# Designing a Minibinder for an IS200/IS605 Family Transposase

The target is an IS200/IS605 family transposase from a Planctomycetota bacterium.

Target sequence: MAHTKTRLLVHLVFATKDRSAIITPAVKPKLEGYMVGILDNMRVHLHRLNSVADHTHLLIDLPATIAMAELVNKLKANSSRLMNEALRGSKFAWQRGYGGFSISQNHVDLVVEYIKAQEEHHRKVTLKEELERLLEKYDFVGDPEFSGG

Starting binder sequence: MSEYEKLNEEFYKFAKKNPKKAMDLFEKIDKKEGGSDLFEKMFKEIQANGKPSKGAMKLLQKMMKELQ

Computed backbone of the complex, before any changes:
């Protein structure tokens, strides 16, 4: 009998290779449709997803049965493969590494709205500045690999 | 909200509601336009006219309904 319940809410952020601006307005709906489908196949609940030119934000429920690194690796590998099959003459690649920040249930709506507003936010704040603010908010020390920049 | 943001929100809502059909939608879009990308067409219309044409929007909505 299964009595285990978990609520592991994670805000994920990861960037395109070399922070290339390859997630154009025409690319974005295809990429996000693939990512939604990939997460559904893994039975990962998605609260919100939004991508801008050089990075993507997700809020997910991390299943207790999947390591976060495995989830992100599968999401990156499958989305890049599907995008490269769909794109004519262009290459799609993710940068190695990701940010993952746990959030409380009380903050889901705030994080969803933050993710929805990424285009507006990015007009004012660079990816590097955004990652520095997230690292400070969650009390990290040092630079994660994809925040160098 | 810009026309790009509105269009992207509609695609996100469709994909969230129909995750397996989202992949099928994009495949059908490529085929229906004779290999042309409906999203590329709508993007060009937004650049030129500030919004997608009524014809492009009706086609997209029809295709999304057919997949539901």
């Amino acid at each position: 009998m299964a009595h285990t319940k978990t609520r592991l809410l994670v805000h994920l952020v990861f960037a395109t290779k070399d922070r290339s601006a390859i997630i154009t307005p025409a690319v974005k709906p295809k990429l996000e449709g693939y990512m939604v489908g990939i997460l559904d196949n893994m039975r990962v609940h998605l609260h919100r997803l939004n991508s801008v030119a050089d990075h993507t934000h997700l809020l997910i429920d991390l299943p207790a049965t999947i390591a976060m690194a495995e989830l992100v690796n599968k999401l990156k590998a499958n989305s890049s493969r599907l995008m490269n099959e769909a794109l004519r003459g262009s290459k799609f690649a993710w940068q190695r590494g990701y940010g993952g920040f746990s959030i409380s249930q009380n903050h889901v709506d705030l994080v969803v709205e933050y993710i929805k507003a990424q285009e507006e936010h990015h007009r004012k704040v660079t990816l590097k500045e955004e990652l520095e603010r997230l690292l400070e908010k969650y009390d990290f020390v040092g630079d994660p690999e994809f925040s160098g920049g | 909200m810009s026309e790009y943001e509105k269009l992207n929100e509609e695609f996100y809502k469709f994909a969230k509601k129909n995750p397996k059909k989202a992949m099928d939608l994009f495949e059908k879009i490529d085929k229906k336009e004779g290999g042309s990308d409906l999203f590329e067409k709508m993007f060009k219309e937004i650049q030129a006219n500030g919004k997608p044409s009524k014809g492009a929007m009706k086609l997209l909505q029809k295709m999304m309904k057919e997949l539901q």

All structures and binding effects described here are computed, and none is measured.

## 1. Position 19

Q: What happens when the binder takes P to V at position 19?

A: Predicted affinity decreases sharply, so the starting design remains the parent sequence, the best so far. Binder P19, in helix 2, rests against target D40, while the valine variant has no reliable placement. Proline restricts the backbone and often suits the start of a helix, so its role may be structural.

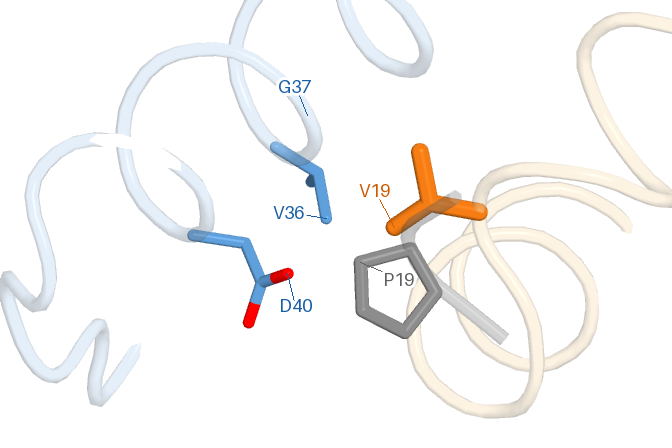
P to V at position 19, with the old side chain gray, the new one orange and target V36, G37 and D40 blue. Throughout, dashed lines are the polar contacts of just the one model drawn; the text goes by what most predictions agree on, which may be fewer bonds.

## 2. Positions 19 and 40

Q: What about P to T at position 19, with E to D at position 40?

A: The pair is computed to be strongly unfavorable. Binder E40, in helix 3, only grazes target A26 and R88, and the variant yields no dependable complex. Step 1 makes the missing proline the likelier cause, though the swaps are not separated here.

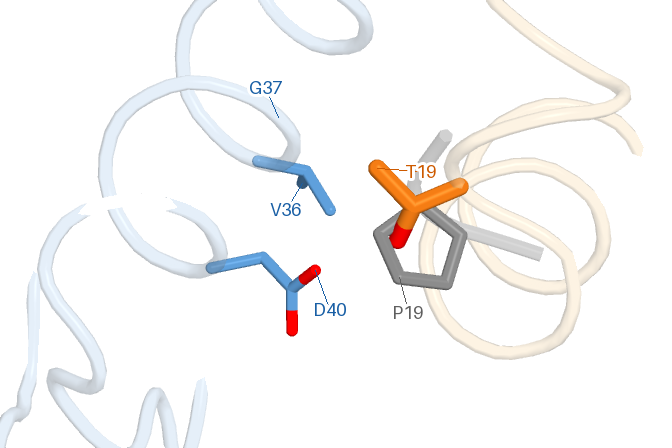
P to T at position 19, beside target V36, G37 and D40.

## 3. Positions 19 and 40

Q: How does P to D at position 19 fare alongside E to Y at position 40?

A: Computed binding goes far down, with no clear bound arrangement. Aspartate would put a negative charge near target D40, and tyrosine would add bulk near target A26 and R88. Either could hurt, but losing proline is the simplest explanation shared with the earlier steps.

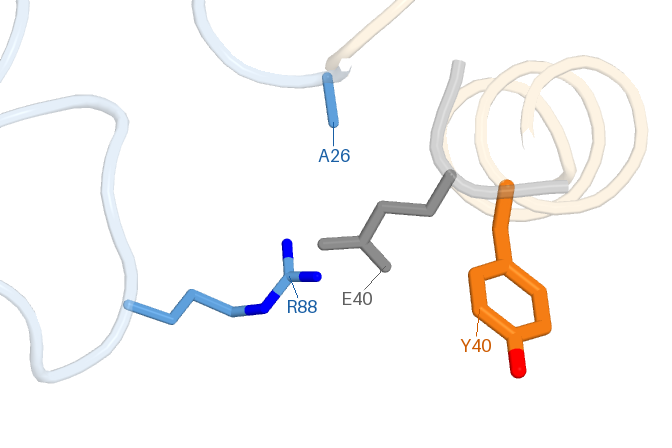
E to Y at position 40, overlaid on the parent's pose near target A26 and R88.

## 4. Positions 8 and 12

Q: In helix 1, what follows from N to K at position 8 and Y to W at position 12?

A: This is expected to be a much weaker binder. In the parent sequence, N8 lies against target K28, and Y12 against target R48 and L49. The variant cannot be placed reliably. Lysine may repel the target's lysine, or tryptophan may be too large.

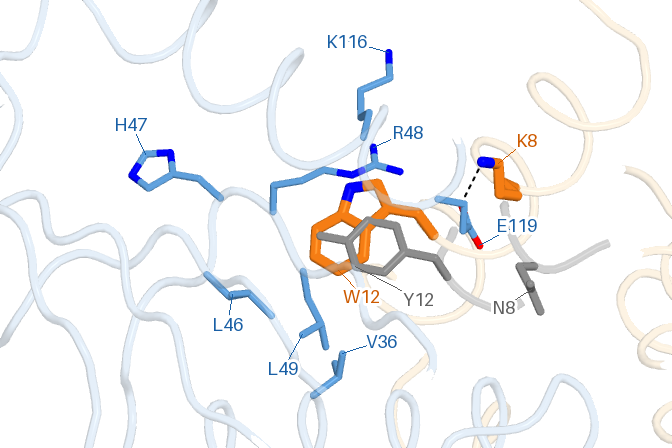
Y to W at position 12 and N to K at position 8, with target V36, L46, H47, R48 and L49.

## 5. Position 5

Q: What does E to D at position 5 do?

A: Predicted affinity is about unchanged, and the parent sequence stays. Binder E5, in helix 1, forms a salt bridge with target R123 while sitting near the like charge of target E119. The shorter aspartate loses the bridge and keeps that neighbor, suggesting the bridge contributes little.

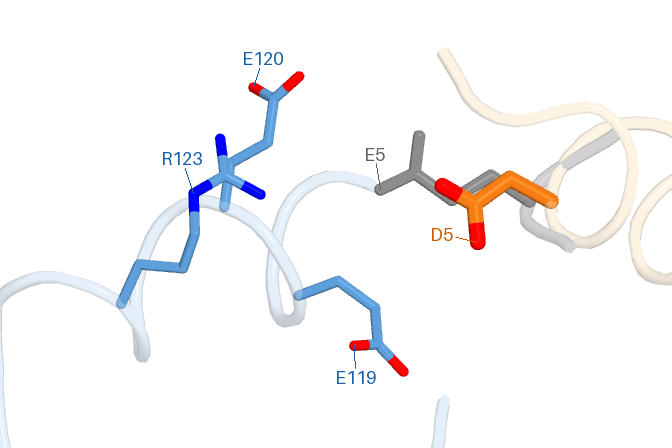
E to D at position 5, near target E119, E120 and R123.

## 6. Position 37

Q: How does the binder respond to D to W at position 37, in helix 3?

A: Computed binding holds roughly level, and the swap is not kept. Aspartate just brushes target R88, and tryptophan finds no lasting partner. A large ring apparently offers little without a surface to cover.

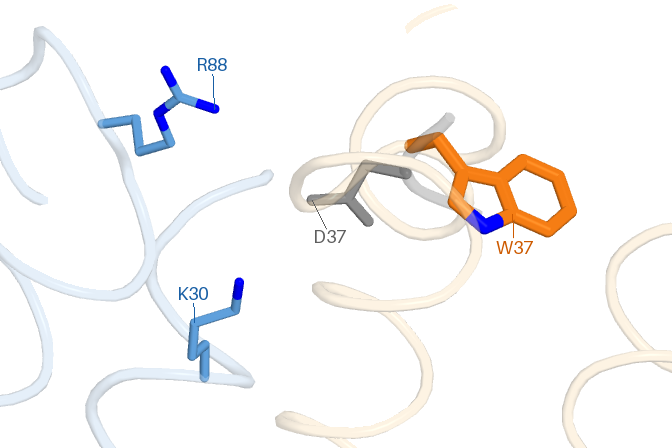
D to W at position 37, with target K30 and R88.

## 7. Positions 26 and 40

Q: What comes of F to L at position 26 together with E to K at position 40?

A: Predicted affinity increases, and both swaps enter the parent sequence. In helix 2, binder F26 leans on target P29 and K30. Leucine instead meets target K30, G33 and Y34, and its backbone hydrogen-bonds to that tyrosine. Binder K40 only skims target L87. Elsewhere, binder Y4 gains a hydrogen bond to the backbone of target P25, and binder E5 loses its salt bridge. A closer fit by leucine is plausible, but neither swap is tested alone.

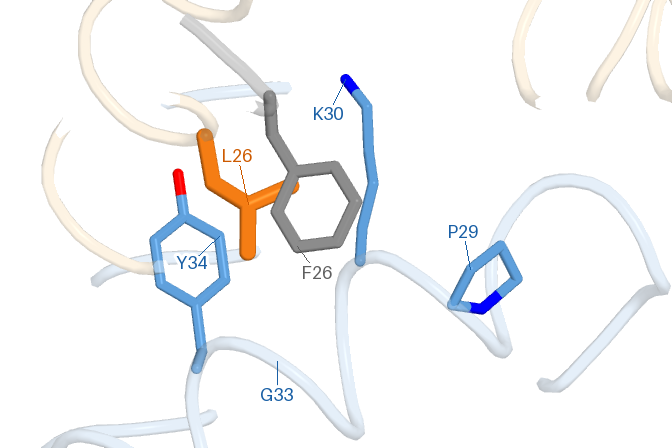
F to L at position 26, among target P29, K30, G33 and Y34.

## 8. Positions 26 and 35

Q: Where do L to I at position 26 and G to V at position 35 lead?

A: Computed binding drops steeply. Binder L26 sits against target Y34, and binder G35 makes a backbone-to-backbone hydrogen bond with target A86; the variant has no trustworthy pose. Both new side chains branch close to the backbone, which could disturb either site.

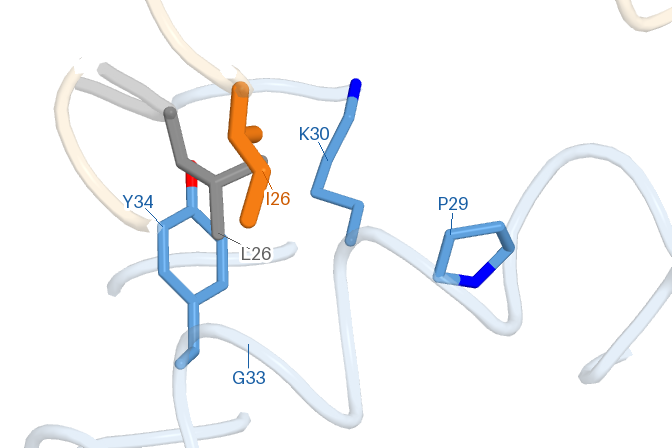
L to I at position 26, among target P29, K30, G33 and Y34.

## 9. Position 8

Q: What is the effect of N to Q at position 8?

A: The swap is computed to be highly unfavorable. Asparagine touches target K28, whereas glutamine leaves the binder's placement uncertain. It carries the same amide on a longer arm, so size may matter, as it may for lysine in step 4. The contact alone does not explain so large a loss.

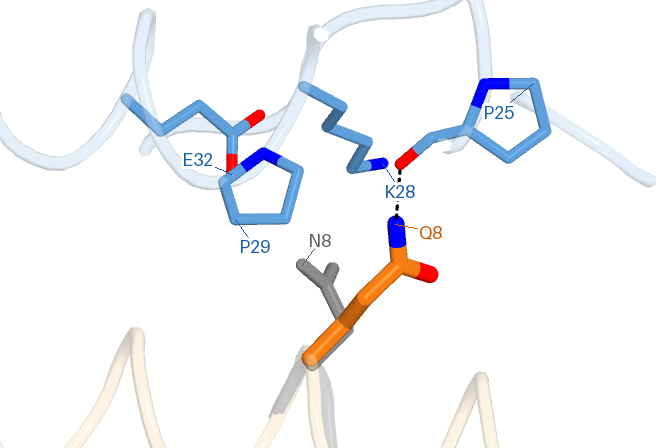
N to Q at position 8, with target P25, K28, P29 and E32.

## 10. Position 35

Q: And G to Y at position 35, in helix 3?

A: Predicted affinity decreases greatly. No well-defined complex replaces the one in which glycine bonds to the backbone of target A86. Together with the valine in step 8, this suggests that the close approach leaves little room for a side chain, or needs glycine's backbone freedom.

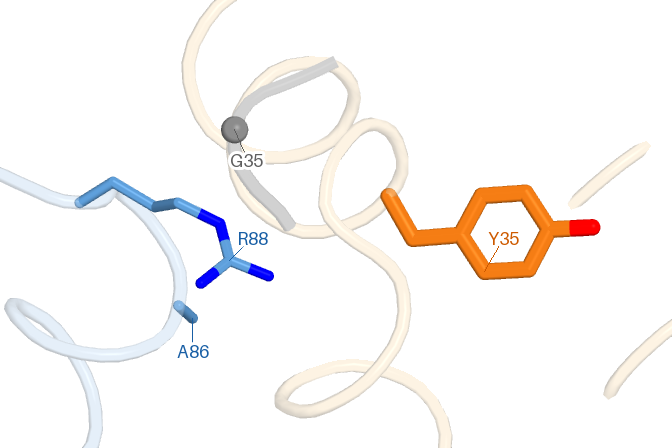
G to Y at position 35, overlaid on the parent's pose beside target A86 and R88.

## 11. Position 30

Q: What happens with D to A at position 30, in helix 2?

A: Computed binding goes down. Binder D30 forms a salt bridge with target K30, hydrogen-bonds to target Y34 and touches target A86. Alanine keeps the last contact, and its backbone bonds to target R88, but this seems not to repay the loss of the carboxylate.

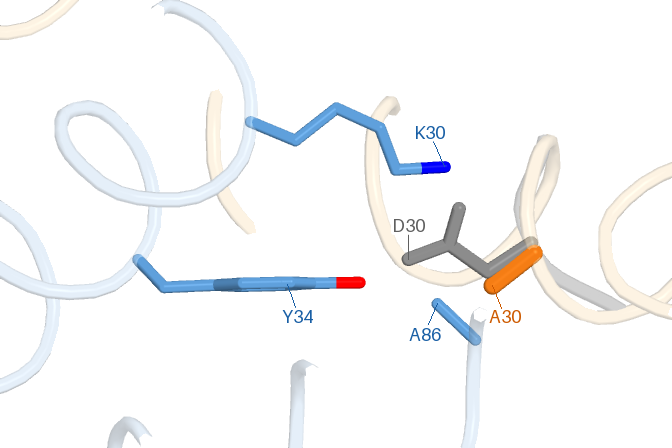
D to A at position 30, with target K30, Y34 and A86.

## 12. Position 39

Q: How does F to I at position 39, in helix 3, turn out?

A: A far weaker binder is expected. Phenylalanine lies against target K30 and L87, while the isoleucine variant finds no convincing position. Both are hydrophobic, so the difference may lie in shape, since isoleucine is shorter and branches near the backbone.

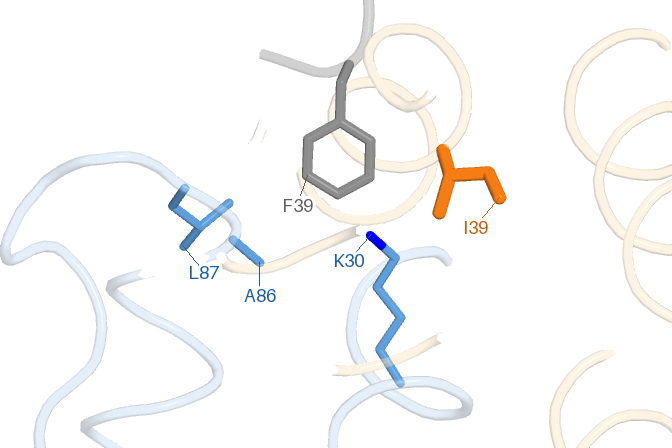
F to I at position 39, overlaid on the parent's pose near target K30, A86 and L87.

## 13. Positions 4 and 31

Q: What do Y to D at position 4 and K to Q at position 31 bring?

A: They bring a large decrease in predicted affinity, with no reliable pose. Binder Y4, in helix 1, covers target P25 and hydrogen-bonds to its backbone, whereas binder K31 has no regular partner. Aromatic rings pair well with proline, making the lost tyrosine the main suspect, though it is not isolated.

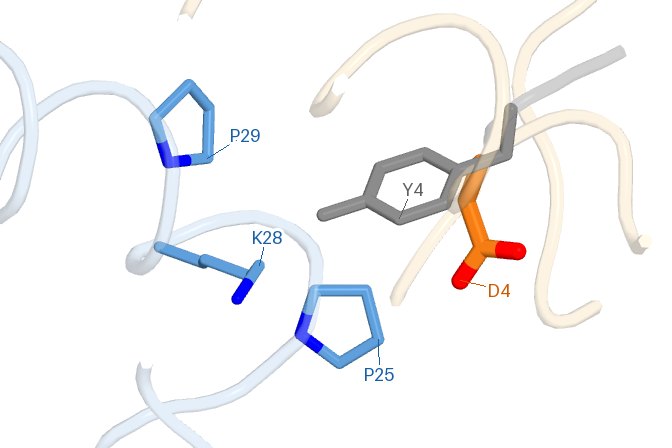
Y to D at position 4, beside target P25, K28 and P29.

## 14. Positions 11 and 23

Q: What about F to L at position 11 plus M to E at position 23?

A: The combination is computed to be very unfavorable. Binder F11 contacts target P29, and binder M23 lies across target Y34 and G37. The variant's placement is unresolved. Removing the ring or burying a charge could each be responsible.

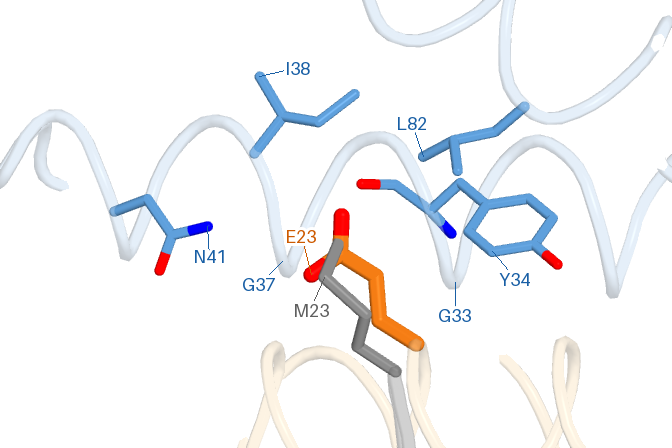
M to E at position 23, overlaid on the parent's pose among target Y34, G37, I38 and L82.

## 15. Position 39

Q: What follows from F to K at position 39?

A: Computed binding goes up by a large margin, and the swap joins the parent sequence. Lysine keeps the contact with target L87 and gives up the one with target K30. Binder L38 now settles against target A26 and K30, and binder M23 reaches target L82, although binder K16 loses a hydrogen bond to the backbone of target H47.

Lysine's long, flexible stem may preserve nonpolar contact while letting its neighbor move in, which the short, branched isoleucine of step 12 may not allow.

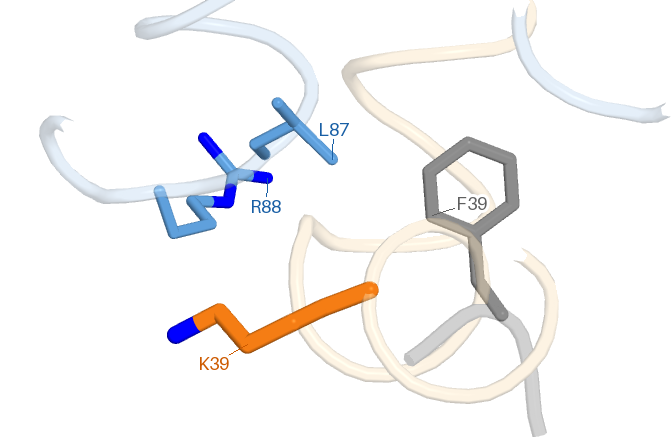
F to K at position 39, with the old binder overlaid on the new pose near target L87 and R88.

## 16. Position 41

Q: How does K to E at position 41, a charge reversal in helix 3, play out?

A: It is computed to be favorable and is carried forward. Lysine rests on target A26, which glutamate hardly reaches. New contacts join binder K16 to target L46, binder E27 to target L82, and binder D30 to target K30. Meanwhile, binder N8 leaves target K28, and binder M42 and F43 leave target K91. The local contact does not explain the gain, which may reflect a wider adjustment of the interface.

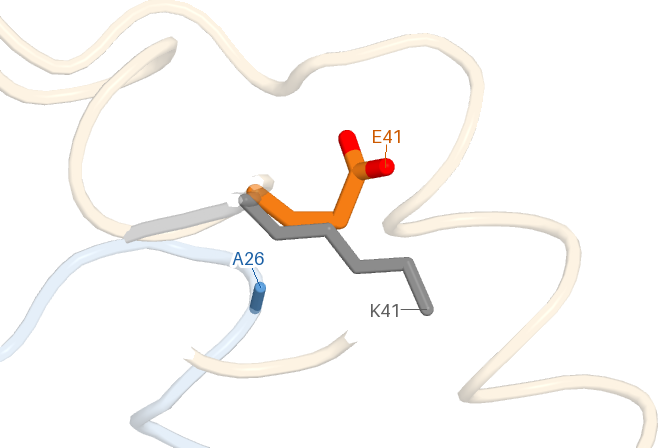
K to E at position 41, beside target A26.

## 17. Positions 5 and 12

Q: What results from E to G at position 5 and Y to R at position 12?

A: Predicted affinity falls sharply, and the parent sequence stands. Binder E5 now has no persistent target contact, while binder Y12 lies along target R48 and L49 and hydrogen-bonds to the latter's backbone. The variant gives no dependable complex. Arginine may repel target R48, and glycine may loosen helix 1.

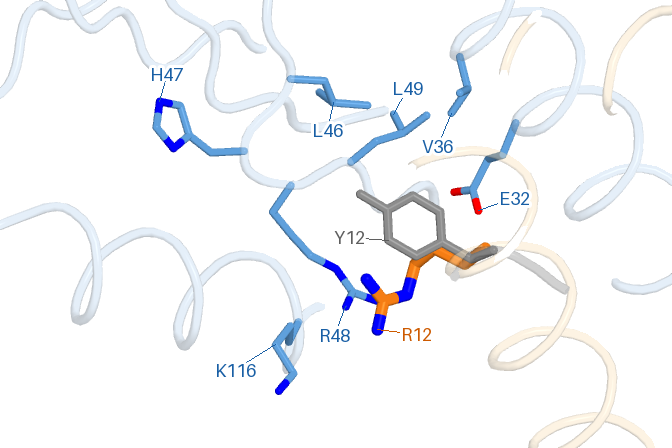
Y to R at position 12, overlaid on the parent's pose near target E32, V36, R48 and L49.

## The resulting design

The best design comes from step 16 and is expected to be a much stronger binder than the start. It carries F to L at position 26, F to K at position 39, E to K at position 40 and K to E at position 41.

Final binder sequence: MSEYEKLNEEFYKFAKKNPKKAMDLLEKIDKKEGGSDLKKEMFKEIQANGKPSKGAMKLLQKMMKELQ

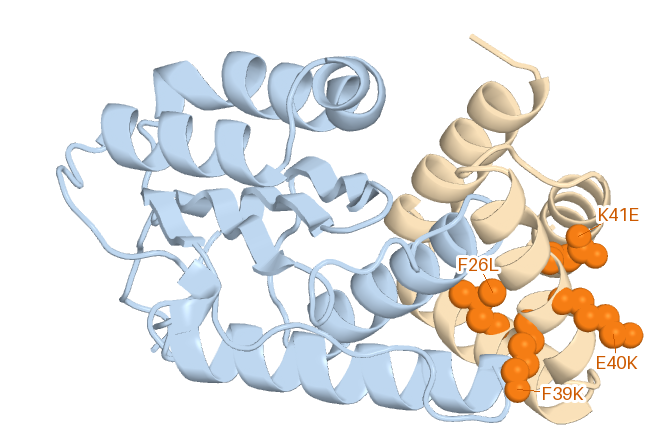
The final complex, with the target pale blue, the binder pale orange and the side chains that differ from the start as orange spheres.

## What this target wants

In binder helix 1, the predictions favor keeping aromatic side chains: Y4 on target P25, F11 on target P29, and Y12 on target R48 and L49, although each is changed only in a paired swap. In helix 2, they favor proline at position 19, nonpolar M23 and L26 around target Y34, and an acid at position 30 facing target K30. The modelled salt bridges from binder E9 to target R48 and binder K20 to target D40 remain untested.

In helix 3, the predictions favor glycine at position 35, lysine at 39 and glutamate at 41. Nonpolar binder L38 and M42 cover target V27 and L87, and binder E45 hydrogen-bonds to target T24, though these positions are never varied.

The predictions argue against replacing binder P19 or G35, lengthening position 8, removing the acid at position 30, or putting isoleucine at position 39. With less certainty, they also disfavor charged side chains at binder positions 4, 12 and 23.